# Substitutions in a minibinder against a Campylobacter RelE family toxin

Target, a type II toxin-antitoxin system RelE family toxin from Campylobacter sp.: MKTTINNRADKHLEKLLKGDPKSALKIKIFLNEVLATAQNPLELSNCRKVMGATDNRWRWRVGQYRIIGIITNSNEIQILSIIEIDKKDDNTYNK

Starting design, a 92-residue minibinder: DDDENEFDKGMSMYRFLGSRGVLERKIAEFKELLAEGKLTPYSLREYKTLFEMVLEKAEKDKRKGRKSYFSEELLERARQALAEVEAAIAAQ

Predicted structure:
């Protein structure tokens, strides 16, 4: 299944390489070598469907990050965002 | 520790790197780019991170009595590559 990444997520990875290079590299390896070559990317054990979304939205967990993507009309994965799953109580901004 | 750093053991990045020729290819790519003078600060940081992660994992596996995903020959190549990355960074 073909995989693309949008500009926002791509810029996030570029920034992440400066601030958390090990996580950035793990994510890049996952996207380019694992997700893009998987026979069943939606059945990977780190994958779950995002329930309640208005589109065909899925997420993959890589370390402390969730990678959010959708399945497009052409049956391709488009990566939309990368979200840090801090150890709980991310009380800096949201909520 | 390694379980804490991976969401799912079936998706271990170290197993992937060690069993698919990926690390060998990354070392060869680095050596080629180094020889051609085509490394950037960004690509040097990526290669440094890659080689450090591999060597840290191998050392941790050894300390815990686990089999490494990487042969000793491959680990030696990674150590040499890391030294070359660091020398290239210092030369900037």
């Amino acid at each position: 299944m073909k995989t693309t990444i949008n500009n926002r997520a791509d810029k996030h990875l570029e920034k992440l390489l400066k601030g958390d290079p090990k996580s950035a590299l793990k994510i890049k390896i996952f996207l380019n070598e694992v997700l893009a070559t998987a026979q069943n990317p939606l059945e990977l054990s780190n994958c779950r469907k995002v329930m309640g979304a208005t589109d065909n939205r899925w997420r993959w967990r890589v370390g402390q990050y969730r990678i959010i993507g959708i399945i497009t009309n052409s049956n391709e994965i488009q990566i939309l965002s990368i979200i840090e799953i801090d150890k709980k109580d991310d009380n800096t901004y949201n909520k | 520790d390694d379980d804490e750093n991976e969401f799912d053991k079936g998706m271990s990045m170290y197993r992937f790197l060690g069993s698919r020729g990926v690390l060998e290819r990354k070392i060869a790519e680095f050596k080629e780019l180094l020889a051609e003078g085509k490394l950037t600060p960004y690509s040097l940081r990526e290669y440094k991170t890659l080689f450090e992660m591999v060597l840290e994992k191998a050392e941790k596996d050894k300390r815990k009595g686990r089999k490494s995903y990487f042969s000793e020959e491959l680990l030696e190549r990674a150590r040499q590559a890391l030294a070359e990355v660091e020398a290239a960074i210092a030369a900037q």

The site is mostly helical. The target offers hydrophobic L17, P21, L25, I29, F30 and V34 among charged K22, K26, K28 and E33, with strand residue V62 and loop residues S45, N46 and G63 also taking part. The binder meets it with an N-terminal loop and three helices.

All structures and binding effects here are computed, not measured, and may be mistaken. Each step is compared with the working design, the best variant so far, and only improvements carry forward.

## F to H at position 7, R to I at position 25

Predicted affinity is lower with this pair. Binder F7 originally grazes target N46, R61 and V62, while binder R25 forms a salt bridge with target E33. Isoleucine cannot keep that bridge, but the variant has no reliable pose to separate the effects.

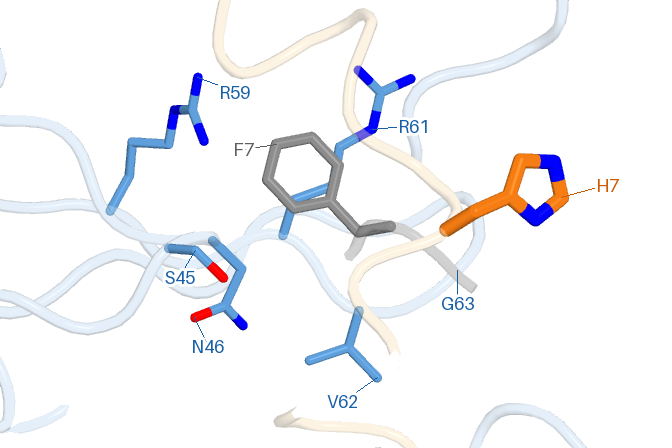
F to H at position 7, overlaid on the earlier pose, with the old side chain gray, the new orange, and target residues including N46, R61 and V62 blue. In every panel, a dashed line is a polar contact in that particular model; only those that persist from model to model count as bonds in the text.

## L to V at position 50

This helix 3 substitution leaves predicted affinity about the same. Valine rests against target L25 as leucine does, so a smaller hydrophobic residue seems sufficient. Binder D8 also loses its hydrogen bond to target S45.

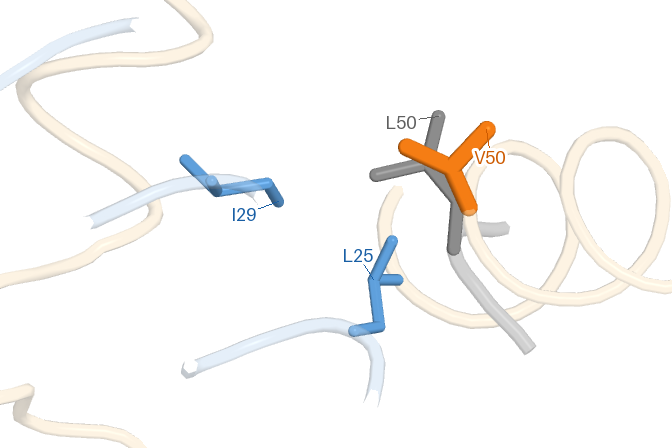
L to V at position 50, beside target L25 and I29.

## M to W at position 13, R to H at position 25

The pair is computed to be roughly neutral. In helix 1, tryptophan keeps methionine's contact with target I29 and adds target K26, while histidine gives up the bridge to target E33. Gain and loss may cancel, or both may matter little.

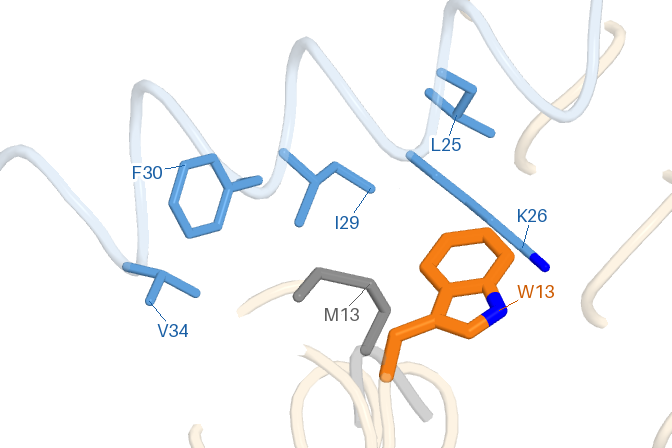
M to W at position 13, near target K26 and I29.

## E to N at position 46

This substitution is expected to hurt. From helix 3, glutamate lies against target L17 and pairs with target K28. The variant cannot be placed confidently, but losing the charge that complements the lysine is a likely cause.

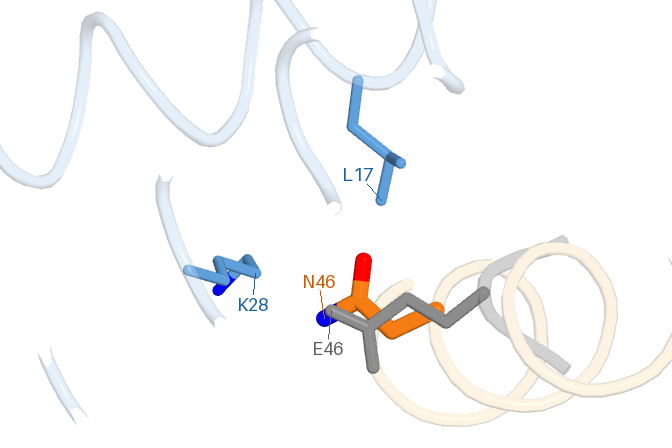
E to N at position 46, with target L17 and K28.

## D to G at position 8

Predicted affinity is higher, and G8 enters the working design. The loop aspartate hydrogen-bonds to target S45, whereas glycine only brushes target S45 and N46. These contacts do not explain the gain. Glycine may let the loop settle differently, since binder F7 now sits against target I29, F30, V34 and V62.

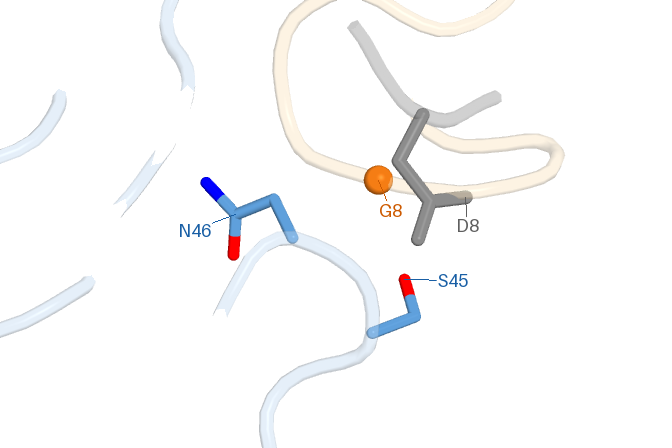
D to G at position 8, beside target S45 and N46.

## F to V at position 7, L to S at position 17

Together these are expected to reduce affinity sharply. Binder F7 occupies the hydrophobic patch around target F30, and binder L17 covers target I29. Both replacements remove nonpolar surface, a plausible cause, though no dependable pose emerges.

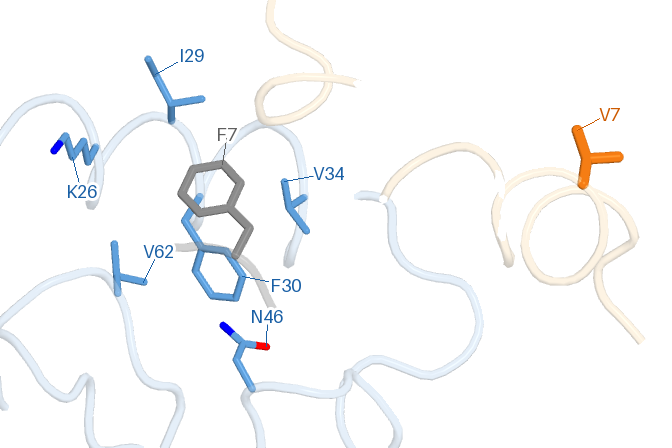
F to V at position 7, overlaid on the earlier pose near target F30, V34 and V62.

## E to I at position 6, F to L at position 7

The combination is computed to be unfavorable. Isoleucine forfeits glutamate's salt bridge with target K26, and leucine retains only target V34 from phenylalanine's patch. Either loss could weaken the loop's hold.

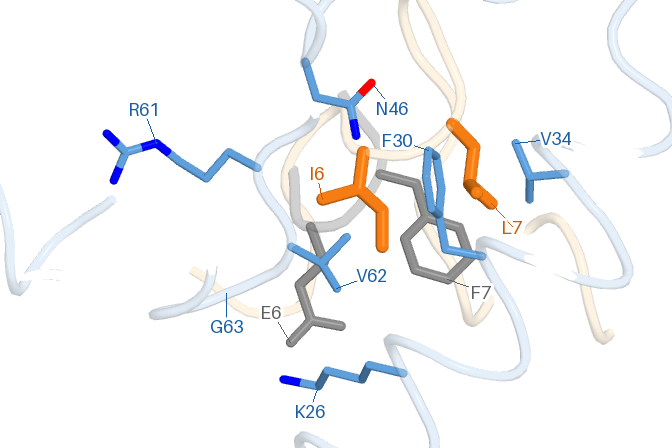
E to I at position 6 and F to L at position 7, near target K26, F30 and V34.

## F to H at position 16, Y to D at position 42

Predicted affinity hardly moves. Histidine keeps phenylalanine's contact with target V34 but not E33. In helix 3, aspartate gives up tyrosine's packing against target E14 and L17 and its hydrogen bond to target K28, suggesting these are dispensable, although a new backbone hydrogen bond between binder F7 and target N46 may compensate.

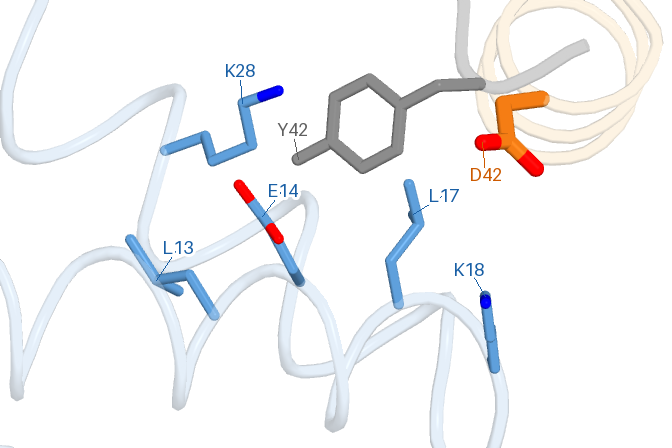
Y to D at position 42, with target E14, L17, K18 and K28.

## K to R at position 9

This loop substitution is expected to reduce affinity. Arginine preserves the backbone hydrogen bond to target S45 and adds contact with target L44, so the contacts leave the result unexplained.

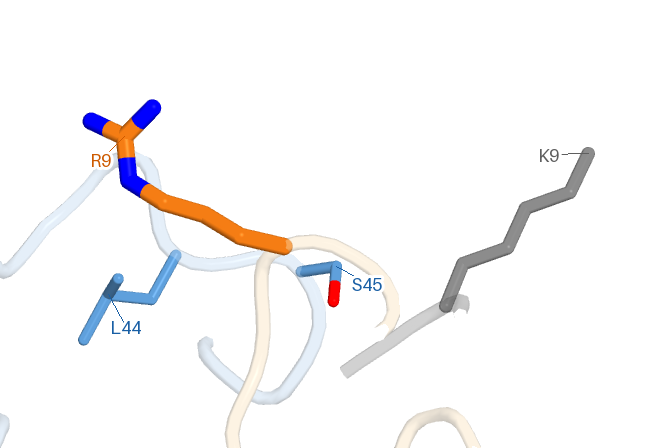
K to R at position 9 near target L44 and S45, with the old binder overlaid on the new pose.

## R to W at position 45, E to N at position 46

Predicted affinity falls. Both original side chains lie against target L17, which their replacements scarcely reach, and the bridge to target K28 disappears. Asparagine alone is unfavorable in the earlier step, so tryptophan need not be responsible.

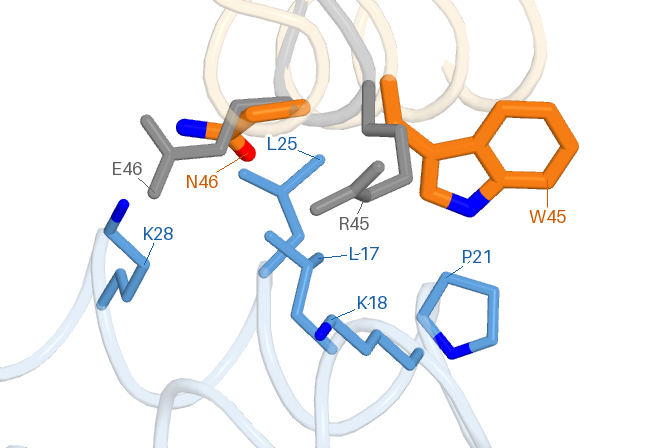
R to W at position 45 and E to N at position 46, near target L17, P21 and K28.

## F to N at position 7, M to D at position 13

These substitutions are expected to hurt. Asparagine leaves the hydrophobic patch, aspartate trades methionine's contact with target I29 for V62, G63 and a bridge to target K26, and the binder shifts. The new charge pair apparently cannot replace the lost nonpolar packing.

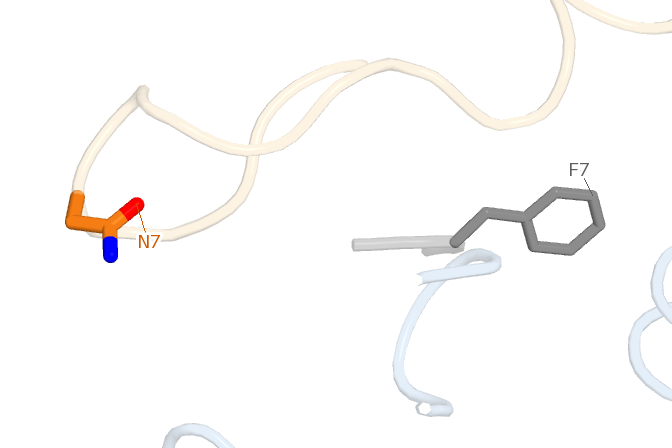
F to N at position 7, with the old binder overlaid on the new pose and no target residue close enough to draw.

## L to G at position 50, M to A at position 53

Predicted affinity is far lower. Both original residues cover target L25, and methionine also lies along target K22 and K26. The variant has no trustworthy pose, but the truncations probably strip this packing, and glycine may also destabilize helix 3.

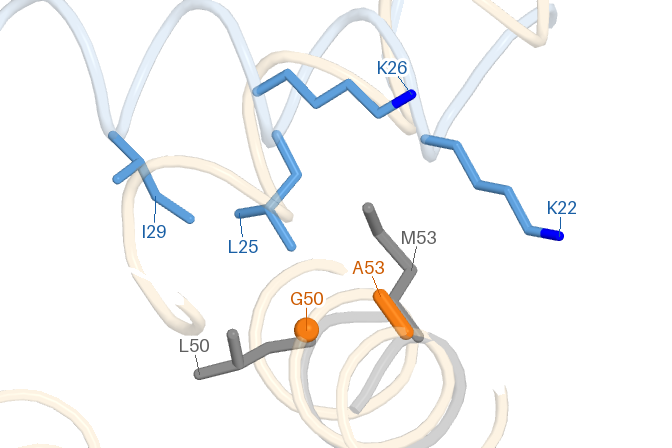
L to G at position 50 and M to A at position 53, overlaid on the earlier pose by target K22, L25 and K26.

## E to D at position 6, R to L at position 45

This pair is computed to be favorable, and both join the working design. Aspartate keeps the bridge to target K26, while its backbone gains a hydrogen bond to that of target G63. Leucine takes over arginine's contact with target L17. A closer loop fit or a better hydrophobic match could account for the gain.

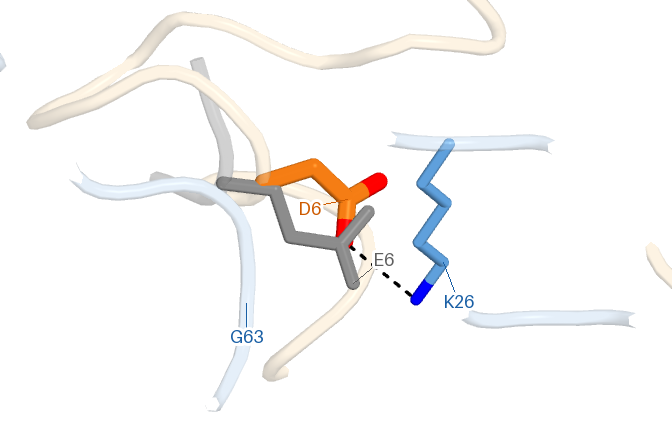
E to D at position 6, with target K26 and G63.

## K to N at position 26, L to W at position 50

The computed effect is unfavorable. In helix 2, binder K26 touches target I29 and pairs with target E33, and asparagine does neither. Tryptophan keeps target L25 and adds I29, while binder D6 loses its backbone bond to target G63. The lost polar contacts may outweigh the added packing.

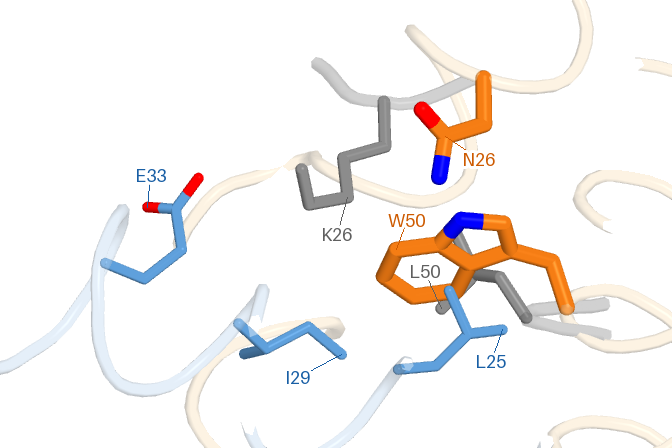
K to N at position 26 and L to W at position 50, near target L25, I29 and E33.

## R to F at position 25, E to R at position 46

A large drop in affinity is predicted. Binder R25 only skims target E33 in the working design, whereas binder E46 pairs with target K28. Placing a positive charge beside that lysine is the likelier problem, though no reliable pose confirms it.

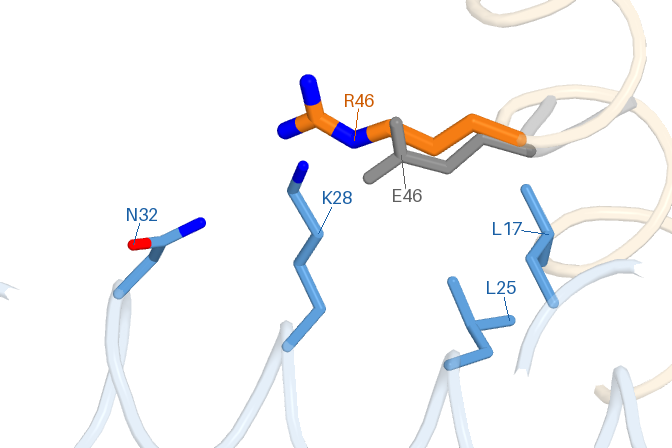
E to R at position 46, overlaid on the earlier pose near target L17, L25 and K28.

## F to Y at position 7, F to V at position 16

These are expected to enhance affinity, and both are kept. Tyrosine retains packing against target F30, V34 and V62 and adds hydrogen bonds to the backbone of target K26 and F30. Valine still meets target V34, and binder R20 now bonds to the backbone of target E33. The added hydroxyl is an attractive explanation, but the smaller residue at 16 may contribute.

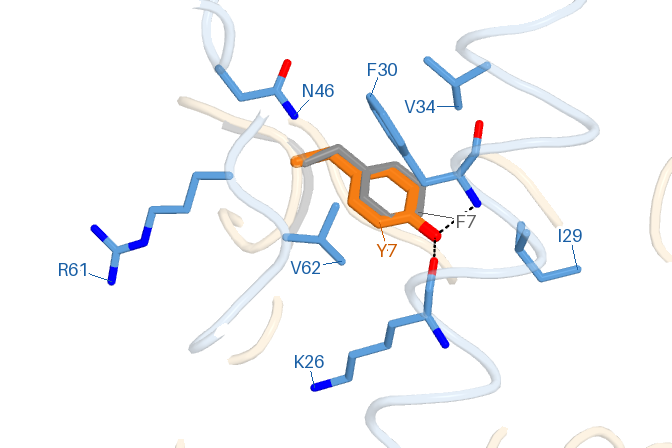
F to Y at position 7, among target K26, F30, V34 and V62.

## D to R at position 6, M to E at position 53

The pair is computed to be strongly unfavorable. Arginine loses aspartate's hold on target K26 and G63. Glutamate bridges to that lysine instead but lacks methionine's contact with target K22, and the binder adopts a different pose. Charge repulsion at 6 and lost hydrophobic surface at 53 are both plausible causes.

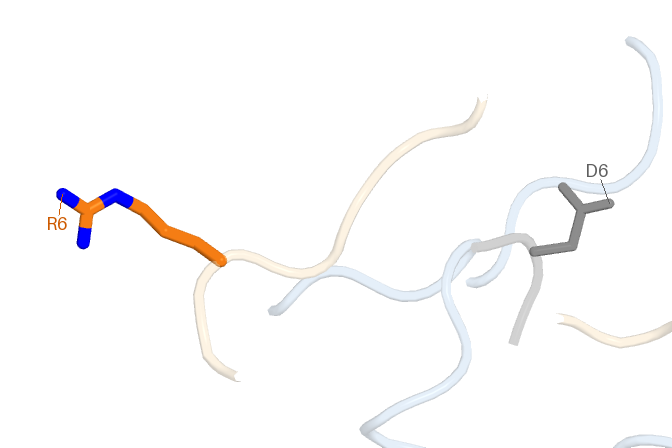
D to R at position 6, with the old binder overlaid on the new pose and no target residue close enough to draw.

## V to Y at position 16, R to K at position 20

Predicted affinity is lower. Tyrosine contacts target V34 as valine does, but lysine loses the loop arginine's hydrogen bond to the backbone of target E33. That loss, or extra bulk at 16, may loosen the fit.

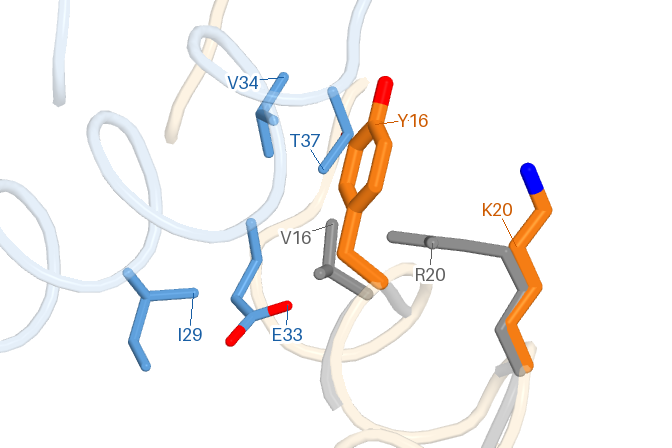
V to Y at position 16 and R to K at position 20, near target E33, V34 and T37.

## The best design and what this target wants

The best design combines E to D at position 6, F to Y at position 7, D to G at position 8, F to V at position 16 and R to L at position 45. Its predicted affinity is far higher than the starting design's, and its interface is modelled with confidence.

Its sequence: DDDENDYGKGMSMYRVLGSRGVLERKIAEFKELLAEGKLTPYSLLEYKTLFEMVLEKAEKDKRKGRKSYFSEELLERARQALAEVEAAIAAQ

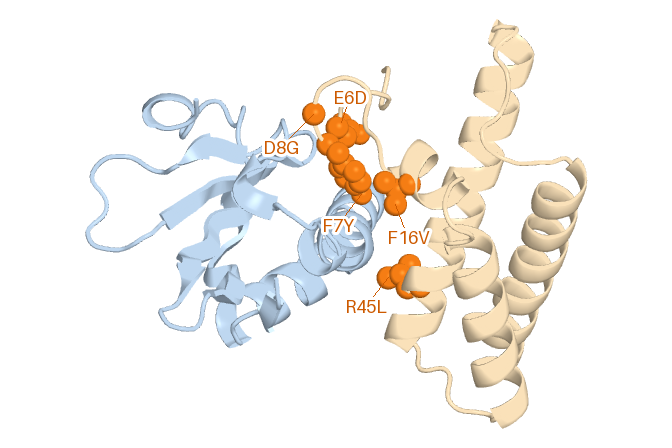
The whole final complex, with the target pale blue, the binder pale orange and side chains that differ from the start as orange spheres.

In the binder's loop, the predictions favor an acid at 6 facing target K26, a large aromatic at 7 against target F30, V34 and V62, and glycine at 8. Aspartate at 6 and tyrosine at 7 fare best, though each arrives with another substitution.

Along helix 3, they favor glutamate at 46 opposite target K28 and hydrophobic residues at 50 and 53 over the stretch from target K22 to K26, with leucine at 45 suiting target L17. Binder R20, R25 and K26 engage target E33, and binder M13 covers target I29. Binder positions 16 and 42 appear more forgiving.

The predictions argue against neutralizing position 46. On the evidence of paired substitutions, they also disfavor positive charge at 6 or 46, smaller side chains at 7, and stripping the hydrophobic surface from 50 and 53.